# Mutating a minibinder against a Pseudomonas DUF1652 protein

The target is a DUF1652 domain-containing protein from Pseudomonas, possibly just one domain of it.

Target sequence: MFSHNELRHILEKAFAPTPCRCTISQEGTITLELLNPESHARELLVPGIPVASLTGGRDLAALVRDVKERASRRHAAAADPVKRQG

The site spans two helical stretches. One provides N5, E6, H9, I10, K13 and A14, flanked by loop residues F2 and A16. The other follows loop residue G56 and provides G57, R58, L60, A61, A62, V64, R65, K68 and E69.

Starting binder, 91 residues: SLPEEIREQLRILRRLVEEGRPVSEVFSAAIALGGLIAEMESRRGSLSEREKRFLRESIREFKSLLEEYFRKNKDPERRPLVIFYRSFFNQ

Here is the predicted structure of the unmutated complex.
Amino acid sequence: MFSHNELRHILEKAFAPTPCRCTISQEGTITLELLNPESHARELLVPGIPVASLTGGRDLAALVRDVKERASRRHAAAADPVKRQG
Amino acid sequence: SLPEEIREQLRILRRLVEEGRPVSEVFSAAIALGGLIAEMESRRGSLSEREKRFLRESIREFKSLLEEYFRKNKDPERRPLVIFYRSFFNQ
């Protein structure tokens, strides 16, 4: 079981070299903010992650993978200029 | 495929451990490999016996590589990797 401070530290390191800001609410809800490593702009914001869902390293690693996949899809979508006006 | 991704990530982790690379690189690789393993484990009811054996062997190698890294690297900054290791392999 992770403390909130351990979890924040681990999650922020887990996305290296991508900068990541992790905040955990008093209710035990995680918000992850990933920044684009080149532009430093916000690449992705993932709110609503329950601390209770992260019972061990497998859950944590699965979360990191899921978030990286979301970030990758968002990066691919940003490279398509068709959606500037949407 | 997922087994191919796990094999490649194991190769990357092995190289990083053999070269004594900084903990930040090893931790990032370990997390990536752990995520692939967790995803394959989520399919456990659908895995063939060959895939189950592959998964068990991959987990054993993963554990062994991290243990080798800990023997070689005593940097205090390894603490997040140690915590991840314990939570991954010991529950």
């Amino acid at each position: 079981m992770f403390s909130h401070n351990e979890l924040r530290h681990i999650l922020e390191k887990a996305f290296a070299p991508t900068p990541c800001r992790c905040t955990i609410s008093q209710e035990g809800t995680i918000t992850l903010e990933l920044l684009n490593p080149e532009s430093h702009a916000r690449e992705l914001l993932v709110p609503g992650i329950p601390v209770a869902s992260l019972t061990g390293g497998r859950d944590l690693a699965a979360l990191v993978r899921d978030v990286k996949e979301r970030a990758s899809r968002r990066h691919a979508a940003a490279a398509d200029p068709v959606k500037r006006q949407g | 495929s997922l087994p191919e991704e796990i094999r490649e990530q194991l190769r990357i982790l092995r190289r990083l451990v053999e070269e004594g690379r900084p903990v930040s690189e090893v931790f990032s690789a370990a997390i990536a490999l752990g995520g692939l393993i967790a995803e394959m484990e989520s399919r456990r009811g659908s895995l063939s016996e060959r895939e189950k054996r592959f998964l068990r062997e991959s987990i054993r190698e993963f554990k062994s590589l991290l243990e080798e890294y800990f023997r070689k690297n005593k940097d205090p900054e390894r603490r997040p990797l140690v915590i991840f290791y314990r939570s991954f392999f010991n529950q």

All structures and binding outcomes here are computational estimates, and none has been measured. Mutations are always in the binder, and target residues are labelled as such.

## Round 1: L2N, I31Q, G35S, R79H

I31 packs against target A14 and V64, and R79 pairs with target E6. L2 and G35 only graze the site. Should these mutations be made, recognition is predicted to deteriorate sharply.

S35 meets target A61 and R65, but Q31 loses target A14 and H79 loses the salt bridge. Both losses plausibly contribute.

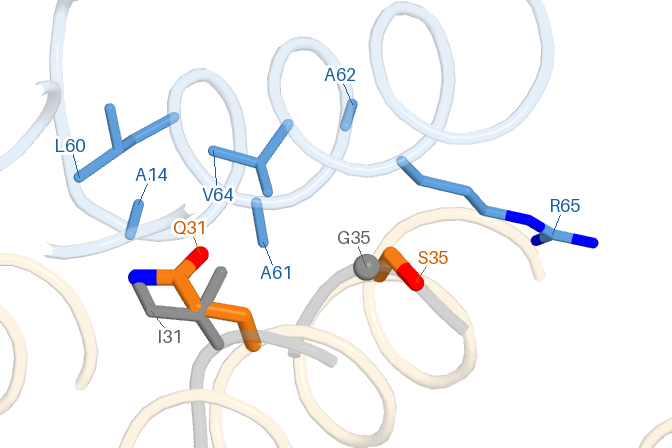
I31Q and G35S near target A14, A61, V64 and R65, with old side chains gray, new ones orange and target residues blue. These views use one predicted model apiece and draw its polar contacts as dashes; a bond that most other predictions lack is treated as absent in the text.

## Round 2: I59Q, P80S

I59 brushes target R58, and P80 rests on target H9. Carrying these mutations, the binder is predicted to be about as strong as the running best.

Q59 hydrogen-bonds to target R58, but E41 stops packing there and S80 only skims the surface. The changes may cancel, and the starting design stays.

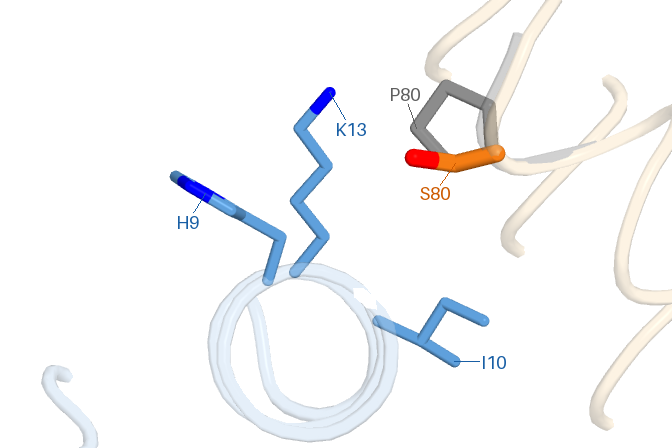
P80S beside target H9, I10 and K13.

## Round 3: S28V, S87A

S28 grazes target A16 and K68. S87 lies against target F2 and G56 and hydrogen-bonds to target G57. Scored against the running best, this variant has better predicted binding, so both mutations carry forward.

V28 packs against target A16. A87 keeps the packing and the backbone-to-backbone hydrogen bond, suggesting the serine hydroxyl is dispensable. Either mutation could be improving the nonpolar fit.

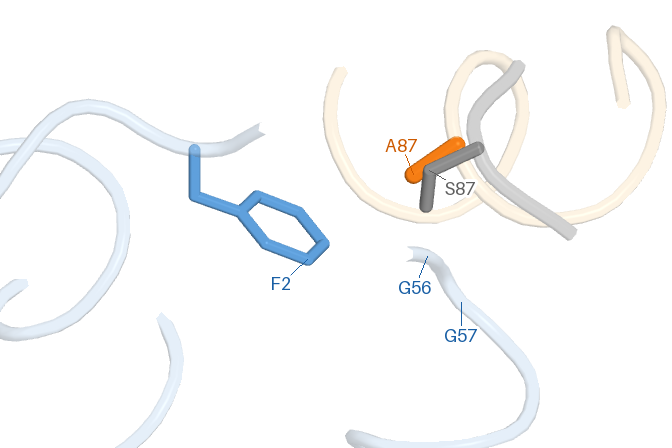
S87A beside target F2, G56 and G57.

## Round 4: E4D, V82A

Neither E4 in helix 1 nor V82 in helix 4 steadily touches the target. Should both be mutated, recognition is expected to continue essentially unaltered.

The replacements make no steady contact either, which likely explains it. Neither is kept.

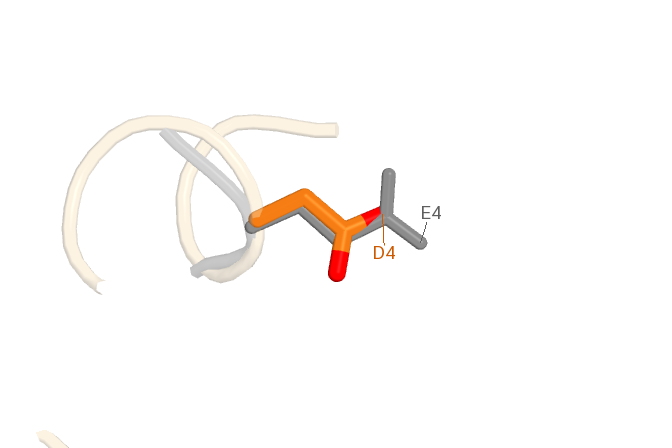
E4D, with no target residue close enough to draw.

## Round 5: F27S, I31T, G35K, F89Y

In helix 2, F27 covers target I10, K13 and A14, I31 meets target V64, and G35 skims target A61, A62 and R65. F89 has no steady contact. With these mutations, the binder is predicted to be far weaker than the running best.

No reliable binding arrangement emerges. Lost hydrophobic surface and a lysine crowded near target R65 are both plausible causes.

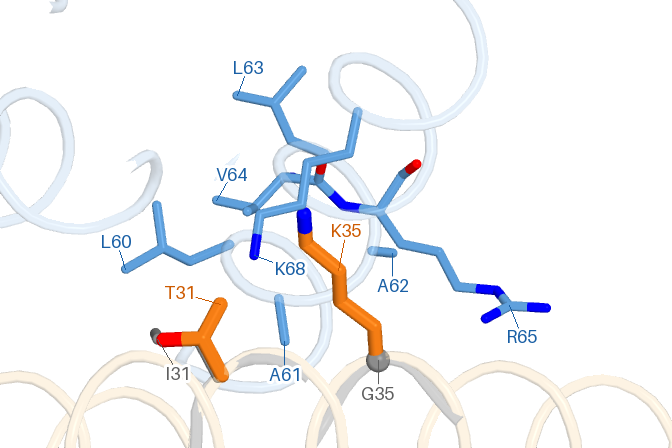
G35K and I31T, laid onto the earlier pose, near target A61, V64 and R65.

## Round 6: I31M, F88H

I31 touches target V64. F88 lies over target G57 and R58, with a backbone hydrogen bond to the latter. Compared with the running best, this variant's computed binding is much worse.

Its placement is uncertain. Histidine may be too polar to replace phenylalanine, or methionine may fit poorly.

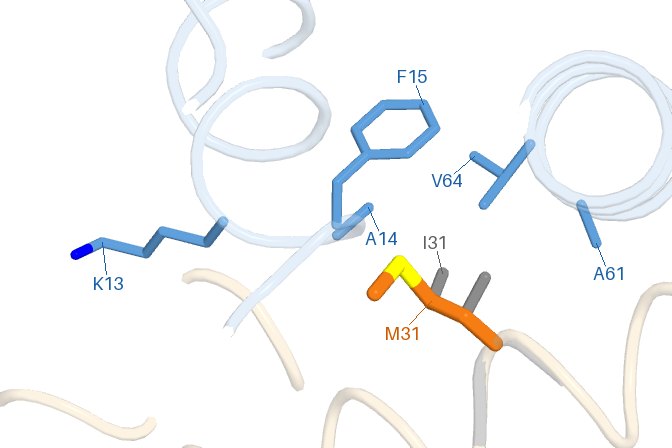
I31M, laid onto the earlier pose, near target A14, A61 and V64.

## Round 7: V28A, A38V, E41D, E77V

V28 contacts target A16, and E77 brushes target K13. A38 and E41 sit against target R58, with E41 forming a salt bridge. Should these mutations be made, modelled recognition deteriorates greatly.

The complex is too uncertain to read contacts from. Disturbed packing around target R58 is one possibility.

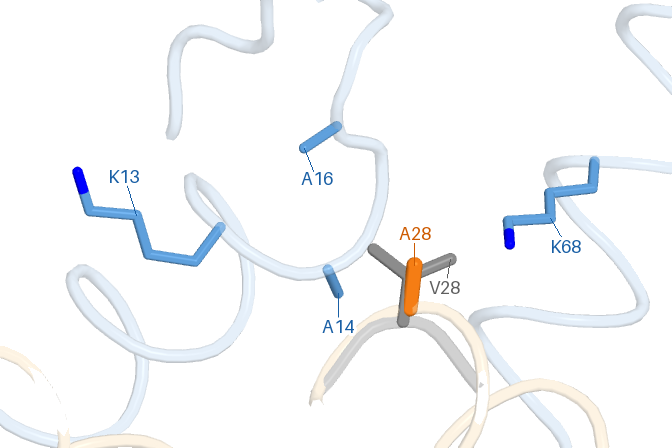
V28A near target K13, A14, A16 and K68.

## Round 8: E41R, A87V, F88L, F89W

E41 pairs with target R58, while A87 and F88 cover target F2 and G56 through R58. F89 makes no lasting contact. Carrying this set, the binder is expected to be much weaker than the running best.

No dependable pose results. R41 could repel target R58, and valine may crowd the close backbone approach at position 87.

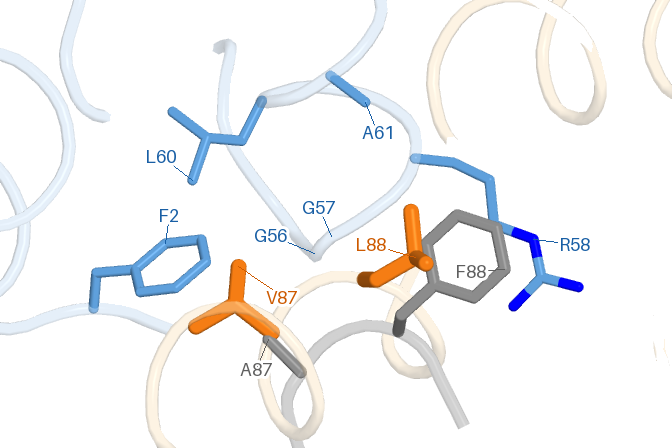
A87V and F88L, laid onto the earlier pose, near target F2, G56, G57 and R58.

## Round 9: L36A, E77R, P80V, I83A

L36 grazes target R65, and E77 grazes target K13. P80 rests on target H9 and K13, and I83 on target F2, E6 and I10. Set against the running best, this variant's predicted binding is roughly equivalent.

A83 barely reaches its partners, but V80 packs against target I10 and K13, and binder E5 pairs with target R65, perhaps compensating. Nothing carries forward.

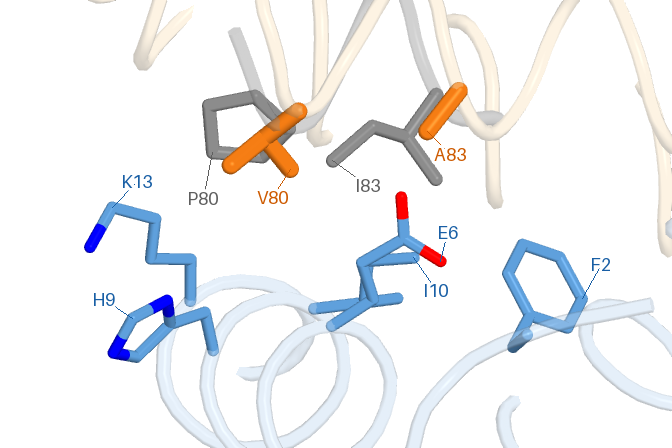
P80V and I83A near target F2, E6, H9, I10 and K13.

## Round 10: A32D, E39Q, I59R, P80W

A32 has no steady partner, E39 pairs with target R65, I59 brushes target R58, and P80 touches target H9 and K13. Should these mutations be made, recognition is predicted to improve. All four join the running best.

D32 forms a salt bridge with target K68, W80 spreads across target E6, H9 and K13, and Q39 hydrogen-bonds to target R65. Target R58 fares less well, gaining a like-charged neighbour in R59 and losing E41's packing and F88's hydrogen bond. The new charge pair and broad ring may outweigh that, though neither is tested alone.

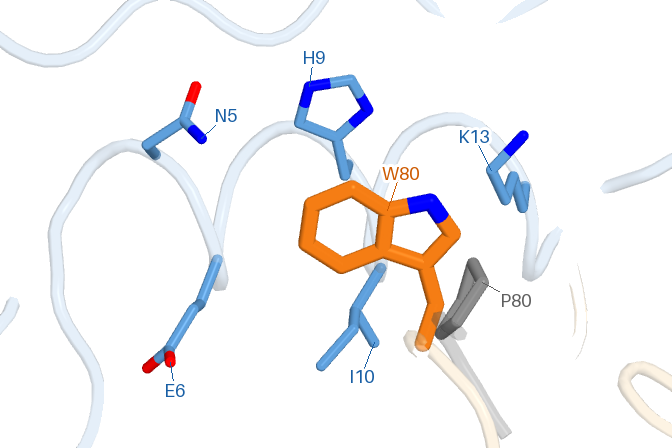
P80W beside target E6, H9 and K13.

## Round 11: F27W, E77D

F27 covers target I10, K13 and A14, and E77 now forms a salt bridge with target K13. Carrying both mutations, the binder is modelled as far weaker than the running best.

W27 hydrogen-bonds to the backbone of target I10 but leaves target A14. D77 and W80 both lose their hold on target K13. The bulkier ring, the shorter acid or both may disrupt this cluster.

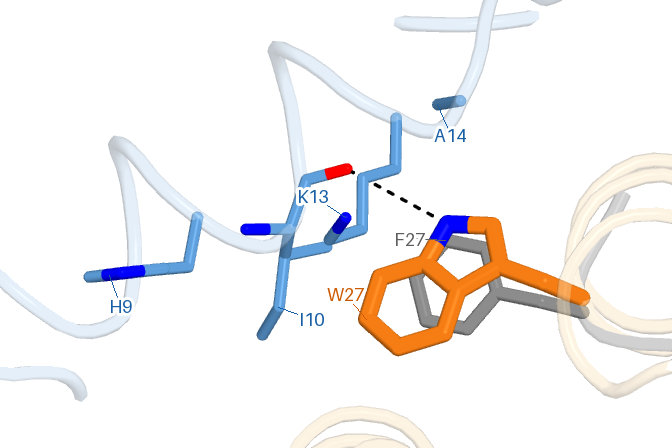
F27W near target H9, I10, K13 and A14.

## Round 12: D32E, E77A, I83V, Q91M

D32 pairs with target K68, and E77 with target K13. I83 contacts target F2, E6 and I10, while terminal Q91 has no steady partner. Scored against the running best, this variant has worse predicted binding.

E32 and V83 keep their partners, but A77 cannot form a salt bridge. That loss or valine's smaller surface may be responsible, despite binder E5 pairing with target R65.

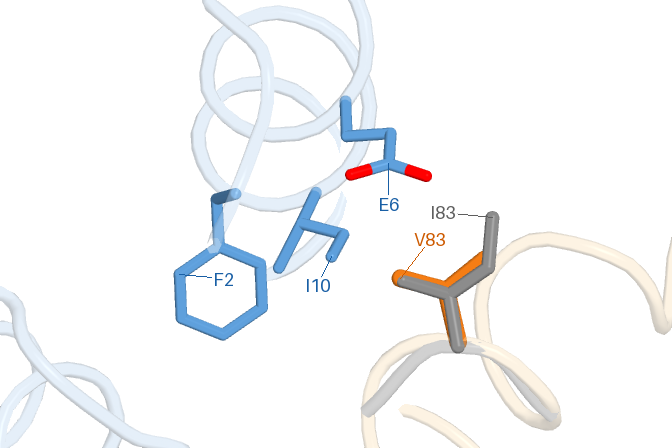
I83V beside target F2, E6 and I10.

## Round 13: V28Q, E41D

V28 now lightly touches target K13, A14, A16 and K68, and E41 pairs with target R58. Should both be mutated, recognition is expected to deteriorate.

Q28 hydrogen-bonds to the backbone of target K13 and A14, and D41 keeps the salt bridge. These contacts don't explain the decline.

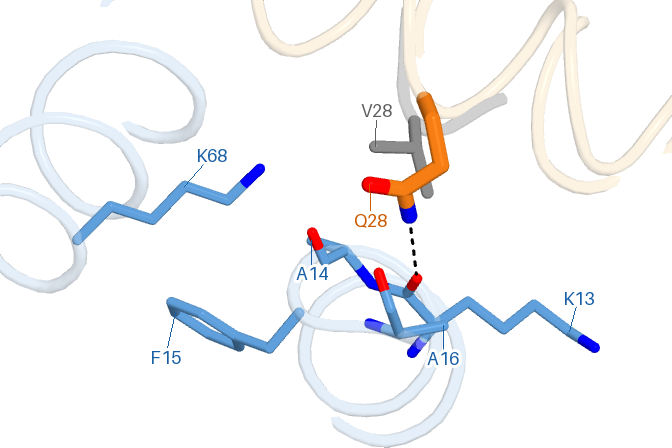
V28Q near target K13, A14, A16 and K68.

## Round 14: F27W, F88N

F27 sits on target I10, K13 and A14, and F88 on target G57 and R58. With both replaced, the binder is predicted to be much weaker than the running best.

It cannot be placed reliably. Every variant replacing F88 or introducing W27 fares badly, suggesting a close fit at both sites, although other mutations always accompany them.

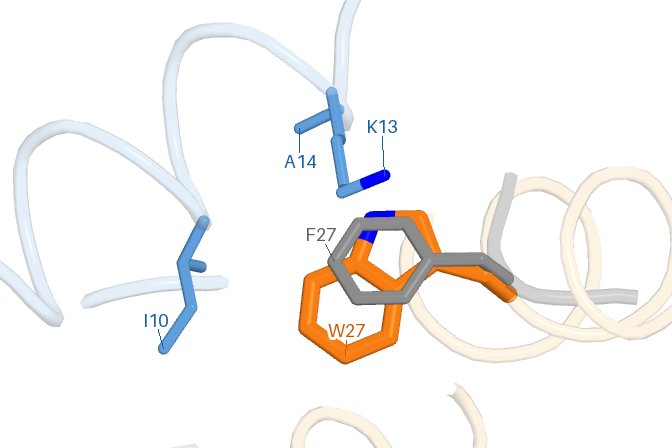
F27W beside target I10, K13 and A14.

## Round 15: I83M, F84Y

In helix 4, I83 meets target F2, E6 and I10, and F84 meets target G57 and A61. Compared with the running best, this variant's computed binding is worse.

The partners are unchanged, so the cause is unclear. Burying tyrosine's hydroxyl or immobilising a flexible methionine could carry a cost.

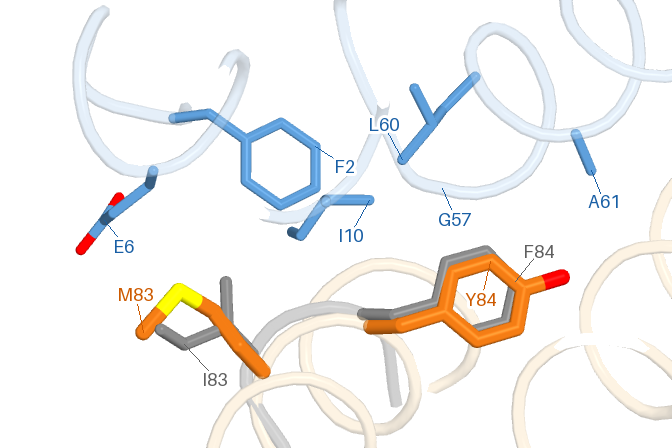
I83M and F84Y near target F2, I10, G57 and A61.

## Round 16: I31V, Q39E

I31 contacts target A14 and V64, and Q39 hydrogen-bonds to target R65. Should these mutations be made, predicted recognition stays about the same.

V31 packs against target A61 and V64, apparently an adequate substitute. E39 regains its salt bridge, perhaps offset by repulsion from target E69. Neither is kept.

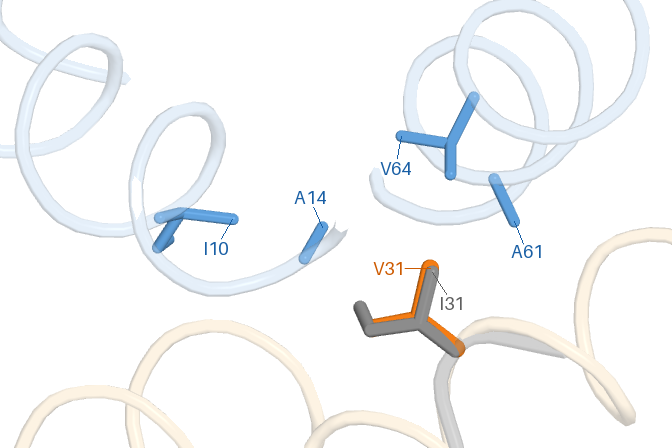
I31V near target A14, A61 and V64.

## Round 17: F27L, E67D, W80P, Q91S

F27 covers target I10, K13 and A14, and W80 covers target E6, H9 and K13. E67 and Q91 lack steady contacts. Carrying these mutations, the binder is expected to roughly match the running best, which stays.

L27 and P80 pack only against target K13, and E77 loses its salt bridge. However, I31 gains target A61 and R59 no longer sits close to target R58, which may compensate.

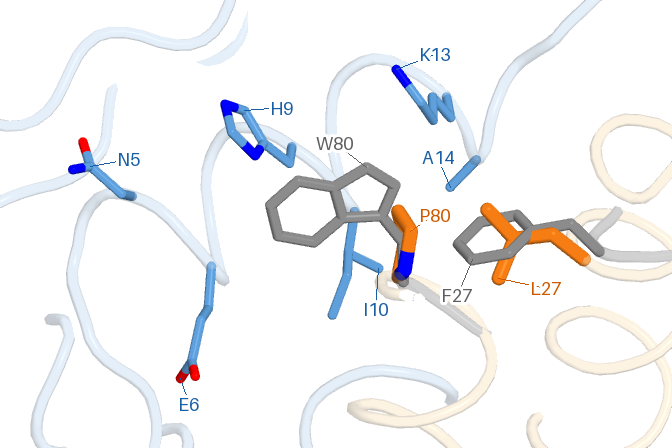
W80P and F27L near target E6, H9, I10, K13 and A14.

## What this target wants

The overall best is the round 10 design, carrying S28V, A32D, E39Q, I59R, P80W and S87A. Its interface is confidently modelled, and its predicted binding is far better than the start's.

Final sequence: SLPEEIREQLRILRRLVEEGRPVSEVFVAAIDLGGLIAQMESRRGSLSEREKRFLRESRREFKSLLEEYFRKNKDPERRWLVIFYRAFFNQ

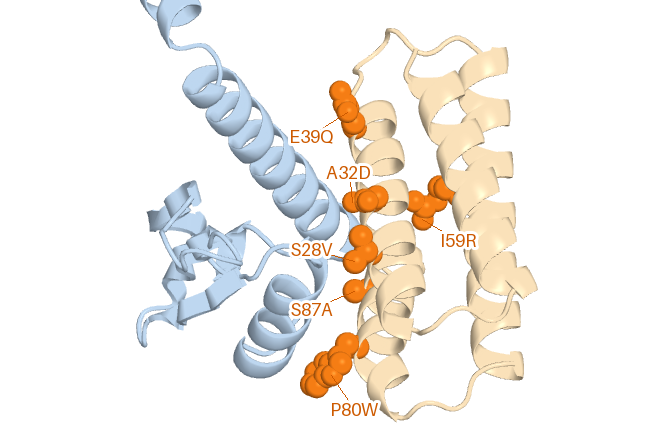
The final complex, with the target pale blue, the binder pale orange and mutated side chains as orange spheres.

The predictions favor a hydrophobic face built from binder helices 2 and 4. That means phenylalanines at 84 and 88 around target G57, a branched nonpolar residue at 31 on target V64, and a small residue at 87, where the backbones meet. F27, V28, W80 and I83 extend this face, although L27, P80 and A83 are each tolerated in some combinations.

Around it, they favor acids at 32, 41 and 77 facing target K68, R58 and K13, respectively, and glutamine or glutamate at 39 facing target R65. The pairing at 77 is not indispensable, and R59 may simply be a passenger.

They disfavor variants with serine or tryptophan at 27, polar residues at 31, larger residues at 35 or a replacement for F88. Because the mutations come in groups, each of these preferences remains an inference.